Side-chain replacements in a minibinder against a 4VR domain protein

The target is a 4-vinyl reductase (4VR) domain-containing protein from Desulfurococcales.

Target sequence: MTSSLSEDELSKLQEAIENESILIAKDVIADLYKGFEKVMMFAGGLLYNVAKKAGKSMVKNVIERGLITPEHALEALIYTIEKSGYADRMEIVERNEKKIVIRAWGTLLGAKLSEERRKKPVDAPVVGFIAGWLEEAWGRKVDGKEVKCLAKGDPYCEFELKLK

Starting binder: MSELEEAIEVFKKAMEEAKDEDEAEEVLEKAIKYLSEKYSTDELLSMLKKIMNKDNEDSKVYAALLYQTLYYKNGNILFR

Modelled complex:
């Protein structure tokens, strides 16, 4: 079951994202992640962990400012990811007390890094951000992983979030 | 050499010397916190733009650090 953002919450969240975000070209970000992977050991884990902290920071900020409530955190997350350009679209395809499965189309990294088939998923920054956002909003430990990825040849990306 | 170029070298060496993921994460986290506290978002973006014009591996490492710092600091990044 998903909670819906009110029109007021949506308007405030949209305004915050549009007015407070920095703007970076998608090709620049793809190149940065390619470079990071080439020169950093443990890149996947590092990118996940940094993104998790970013997700925690952002959701904490928007909740403290009254832009959304924790009950609406999942819908607000989906809107934020789509509006930011990290994915073209996301849908919740499974949700229960211990697990949320999110399907994503057109992820920035999955799409940009799919020219060469990869053995591993590439959307660690997205998965980490999602896990951190939900963990902070709901006060539960959340671990995420990408189980399907465009860069691996799957038709879309899929993220499994385990709630503990 | 500039202060920026010295910072790049220090960070890269520290990451290369990390023995495992925990040490690498600690180095990265300290660097991110330092940069986030020292520089504004506009300054970090300006630094990122400058470093992206350089074509070498050390610059790419530092560019990634600057981007991760922006991500951590701002949280709201629009990709277009």
């Amino acid at each position: 079951m998903t909670s819906s953002l009110s029109e007021d919450e949506l308007s405030k969240l949209q305004e915050a994202i549009e007015n407070e975000s920095i703007l970076i070209a998608k090709d620049v970000i793809a190149d940065l992640y390619k470079g990071f992977e080439k020169v950093m050991m443990f890149a996947g884990g590092l990118l996940y962990n940094v993104a998790k902290k970013a997700g925690k920071s952002m959701v904490k900020n928007v909740i403290e400012r009254g832009l959304i409530t924790p009950e609406h955190a999942l819908e607000a997350l989906i809107y934020t990811i789509e509006k930011s350009g990290y994915a073209d679209r996301m849908e919740i395809v499974e949700r229960n007390e211990k697990k949320i499965v999110i399907r994503a189309w057109g992820t920035l990294l999955g799409a940009k890094l799919s020219e060469e088939r990869r053995k591993k998923p590439v959307d660690a920054p997205v998965v980490g951000f999602i896990a951190g956002w939900l963990e902070e909003a709901w006060g539960r430990k959340v671990d995420g992983k990408e189980v399907k990825c465009l860069a691996k040849g799957d038709p879309y990306c899929e993220f499994e979030l385990k709630l503990k | 050499m500039s202060e920026l170029e010295e910072a790049i070298e220090v960070f890269k060496k520290a990451m290369e010397e990390a023995k495992d993921e925990d040490e690498a994460e600690e180095v990265l986290e300290k660097a991110i916190k330092y940069l986030s506290e020292k520089y504004s978002t506009d300054e970090l973006l300006s630094m990122l733009k400058k470093i992206m014009n350089k074509d070498n591996e050390d610059s790419k490492v530092y560019a990634a650090l600057l981007y991760q710092t922006l991500y951590y600091k701002n949280g709201n990044i629009l990709f277009r």

All structures and outcomes here are computed, not measured, with binding predicted from a model's interface score.

1. I32->S is inferior by the score to the starting binder, which remains the template, meaning the best design so far. In the binder's second helix, I32 rests against target V50, while the serine design has no reliably modelled position on the target. A small polar side chain probably covers this hydrophobic spot poorly.

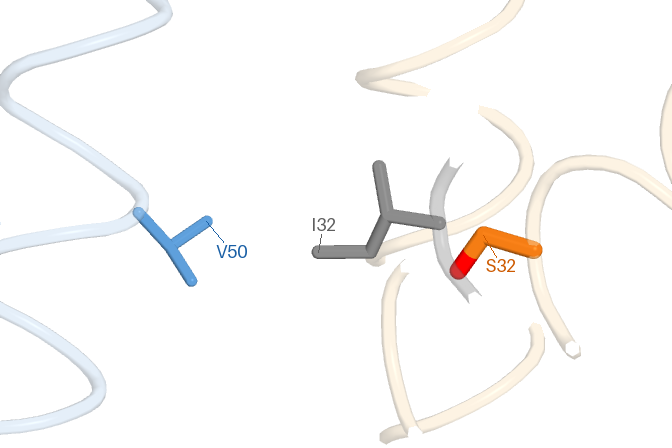
I32->S beside target V50, with the old side chain gray, the new one orange and target residues blue. These views use one predicted model apiece and draw its polar contacts as dashes; the text goes by what most predictions agree on, which may be fewer bonds.

2. F79->D also gives an inferior score. F79 sits on the binder's strand, nestled among target K26, I29, G85, Y86 and L108, with a backbone hydrogen bond to target S84. The model cannot place the aspartate design with confidence, plausibly because a short, charged group is costly to bury where the ring fits.

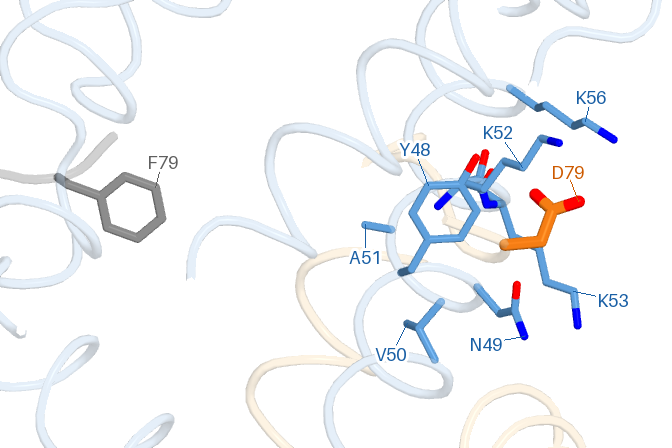
F79->D, with the variant laid onto the template's pose and target residues including Y48, V50 and K53 drawn.

3. With Y71->W, the score is about level, and the template stays. Y71, in the binder's fourth helix, touches target A51, A54, Y86 and F129 and hydrogen bonds to the backbone of target P125. Tryptophan keeps these neighbours but trades the bond for packing against P125, so its larger surface may compensate here.

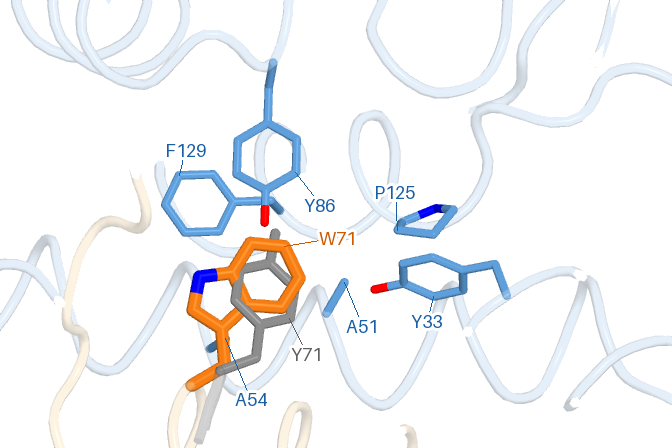
Y71->W among target A51, A54, Y86, P125 and F129.

4. E29->Q + Q68->L leaves the score essentially unchanged, and neither is kept. On the binder's second helix, position 29 exchanges a salt bridge to target K53 for a hydrogen bond and packing. On the fourth, leucine at 68 retains target V50 and also reaches F36 and L47. Added hydrophobic contact might offset the lost charge pair, or both replacements might be neutral.

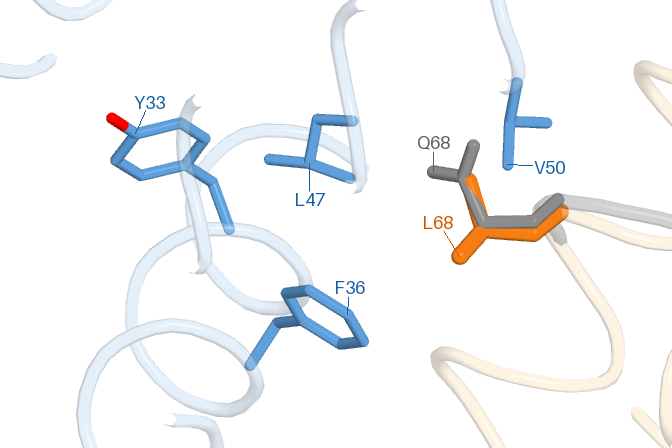
Q68->L near target Y33, F36, L47 and V50.

5. D20->G + L48->F is far superior by the score and becomes the template. D20, ending the binder's first helix, only grazes target F42, and glycine makes no lasting contact. In the third helix, L48 brushes target I24 and L32, whereas phenylalanine sits firmly against L32. Elsewhere, binder L28 gains target M40, and binder Y71 gains target V50 and a hydrogen bond to Y86, while binder A24 and E25 lose target L46 and N49, respectively. The ring may fill a gap and glycine may ease the turn between helices, but their contributions cannot be separated.

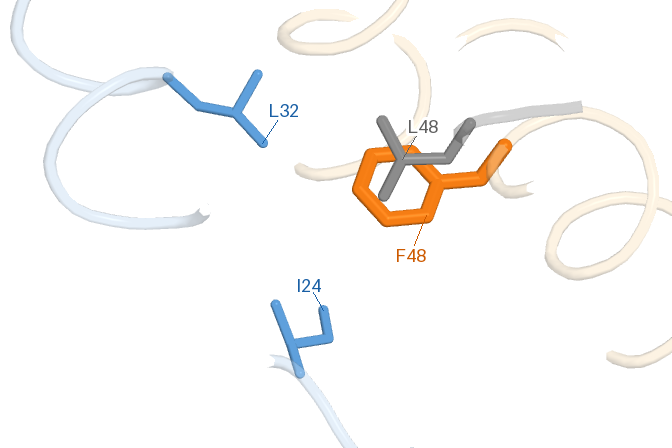
L48->F beside target I24 and L32.

6. R80->V yields a far inferior score. The binder's terminal R80 lies against target L23 and pairs its backbone with target I24 and K26. Valine removes a positive charge near target K83, which might seem helpful, yet no dependable complex emerges. Since valine could in principle make the same backbone bonds, the contacts leave the size of the loss unexplained.

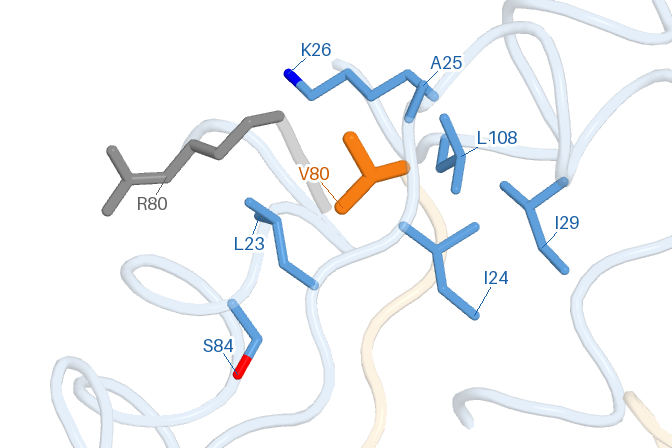
R80->V, with the variant laid onto the template's pose near target L23, I24, A25 and K26.

7. The G75->P design is far inferior by the score. G75 lies in the loop leading into the binder's strand and only skims target A54, M58 and F129. With proline, the binder's placement becomes uncertain. The loop probably needs backbone angles or a close fit that glycine allows and proline's ring prevents.

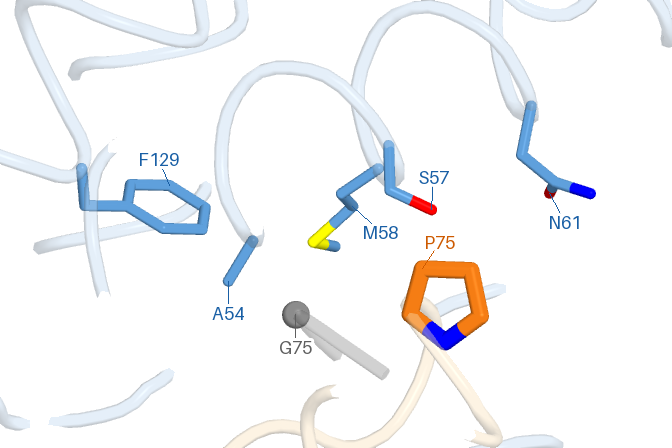
G75->P near target A54, S57, M58 and F129.

8. I77->A is far inferior to the template as well. On the binder's strand, I77 covers target I22 and I24, and the alanine design finds no convincing binding arrangement. Isoleucine both favors strands and shields hydrophobic neighbours, so trimming it to a methyl group likely undermines the pairing of binder and target strands.

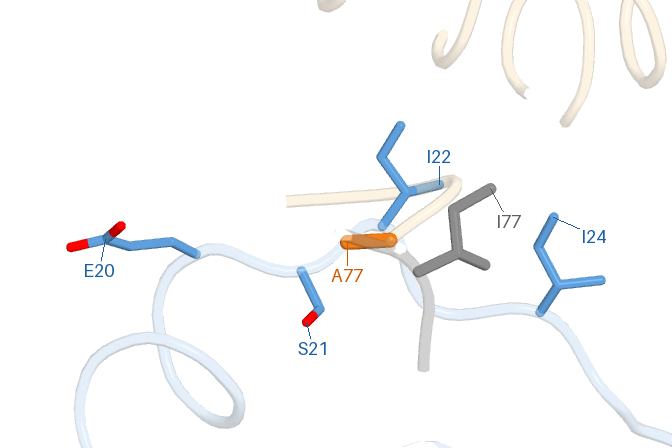
I77->A, with the variant laid onto the template's pose beside target I22 and I24.

9. For Y67->I, the score is again far inferior. Y67 projects from the binder's fourth helix, and in the starting complex it meets target I24, I29, L32 and Y33 and hydrogen bonds to Y86. The isoleucine design cannot be positioned reliably. Hydrophobicity alone seems insufficient here, although the loss of the ring cannot be separated from that of the hydroxyl.

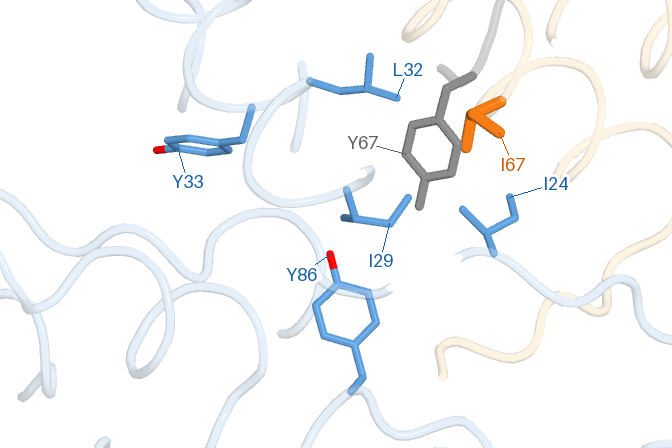
Y67->I among target I24, I29, L32, Y33 and Y86.

10. M52->V is superior by the score and is carried forward. In the template, M52 of the binder's third helix makes only glancing contact with target V28 and L32, and valine just brushes V28. Binder M15 loses target M40, binder Y71 loses its hydrogen bond to target Y86, and binder F79 loses packing against target S84. These losses do not explain the gain, though a compact side chain may fit better beside binder F48.

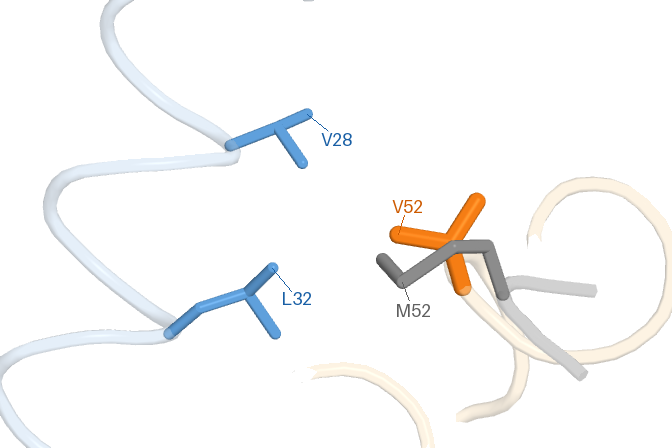
M52->V near target V28 and L32.

11. Y71->W, now made on the updated template, is far inferior by the score. Tryptophan again gives up the hydrogen bond to the backbone of target P125, but this time binder positions 71 and 72 also lose target V50. Binder E25 and E29 shift from target L46 to N49 and K53, respectively. Because the same replacement is tolerated in design 3, the missing bond alone is an unlikely cause. The adjusted interface may have less room for the larger ring.

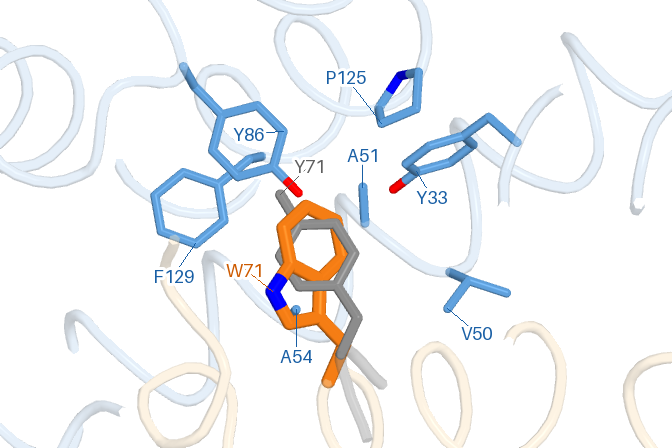
Y71->W among target V50, A51, A54, Y86, P125 and F129.

12. K12->A scores as inferior to the template. Neither side chain at this site in the binder's first helix has a persistent target contact. Elsewhere, binder M15 regains target M40 and binder Y71 loses target V50. The effect appears indirect, and the contacts offer no clear cause.

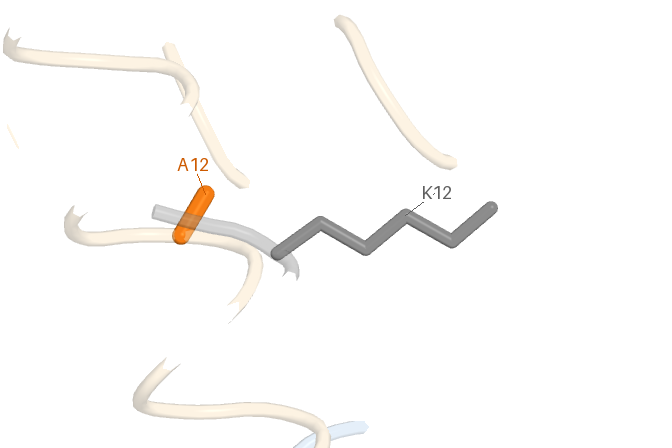
K12->A, with no target residue close enough to be drawn.

13. M15->I produces a far superior score and becomes the template. In the binder's first helix, methionine lightly touches target V39, and isoleucine is just as marginal against F42. The larger changes are nearby: binder A18 takes over target F42 from binder E21, and binder E25 settles against target G45, hydrogen bonding to its backbone. Binder E29 and L45 let go of target L46 and I22, respectively. The branched side chain may help by reseating the first two helices around the target's F42 loop.

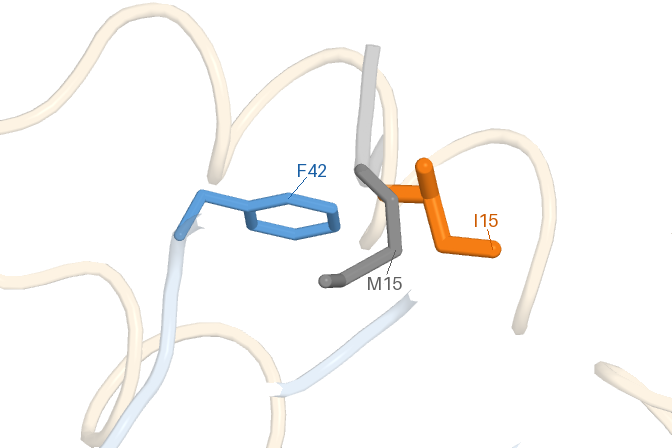
M15->I near target F42, with the old binder laid onto the new pose.

14. Q68->M is far inferior by the score. In the binder's fourth helix, both side chains contact target F36, L47 and V50, so the immediate neighbours do not explain it. Farther off, binder A18 yields target F42 to binder E21, and binder E25 loses target A43 and its bond to G45. Methionine may thus undo the seating seen in design 13. Leucine's tolerance within design 4 cautions against assuming that this position must be polar.

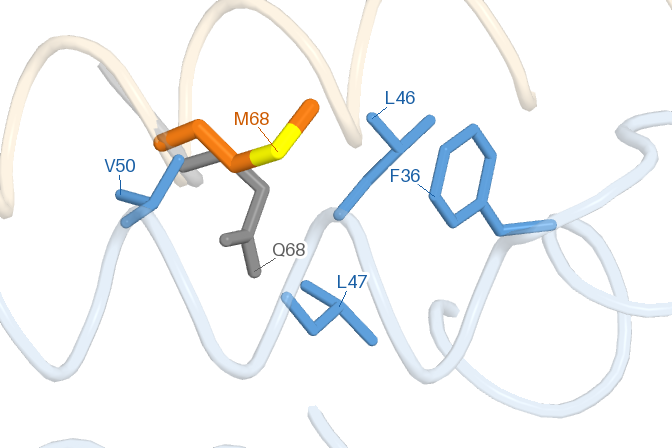
Q68->M among target F36, L46, L47 and V50.

15. I32->L gives an inferior score and is not kept. Binder I32 now rests against target L46, whereas leucine makes only faint contact with L46 and V50. The binder's fourth helix also adjusts, with Y67 gaining target I29 and Y33 while Y71 loses packing against target P125. Together with the serine design, this suggests that shape matters at position 32 as well as hydrophobicity.

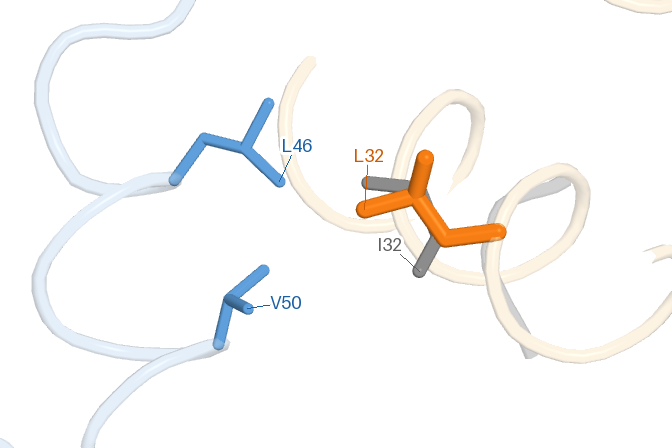
I32->L beside target L46 and V50.

The best overall is design 13, carrying M15->I + D20->G + L48->F + M52->V. It is far superior to the starting binder by the score, and its interface is predicted with confidence.

Final sequence: MSELEEAIEVFKKAIEEAKGEDEAEEVLEKAIKYLSEKYSTDELLSMFKKIVNKDNEDSKVYAALLYQTLYYKNGNILFR

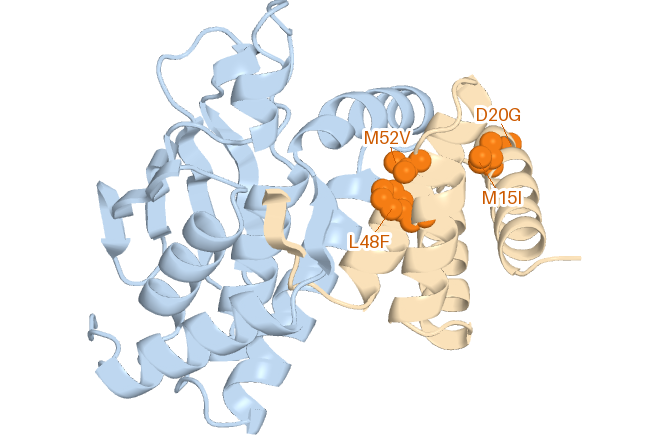
The whole final complex, with the target pale blue, the binder pale orange and side chains that differ from the start as orange spheres.

The predictions favor a binder whose residues 76 to 80 pair backbone to backbone with target I22, I24 and K26. That segment does best with branched, hydrophobic I77 over target I22 and I24, aromatic F79 against target I29, Y86 and L108, R80 at its end and flexible G75 leading in. On the binder's helices, Y67 and Y71 combine ring packing with hydrogen bonds to target Y86 and the P125 backbone, respectively, while I32 and Q68 cover the target patch formed by F36, L46, L47 and V50.

The predicted gains come from binder positions with only light target contact: isoleucine at 15, valine at 52, and glycine at 20 together with phenylalanine at 48. The predictions disfavor shrinking the strand's side chains, putting a charge at 79 or proline at 75, and using isoleucine at 67, serine at 32 or alanine at 12. Even the modest replacements I32->L, Q68->M and Y71->W are disfavored on the improved templates, so a replacement tolerated on one template needs checking again on the next.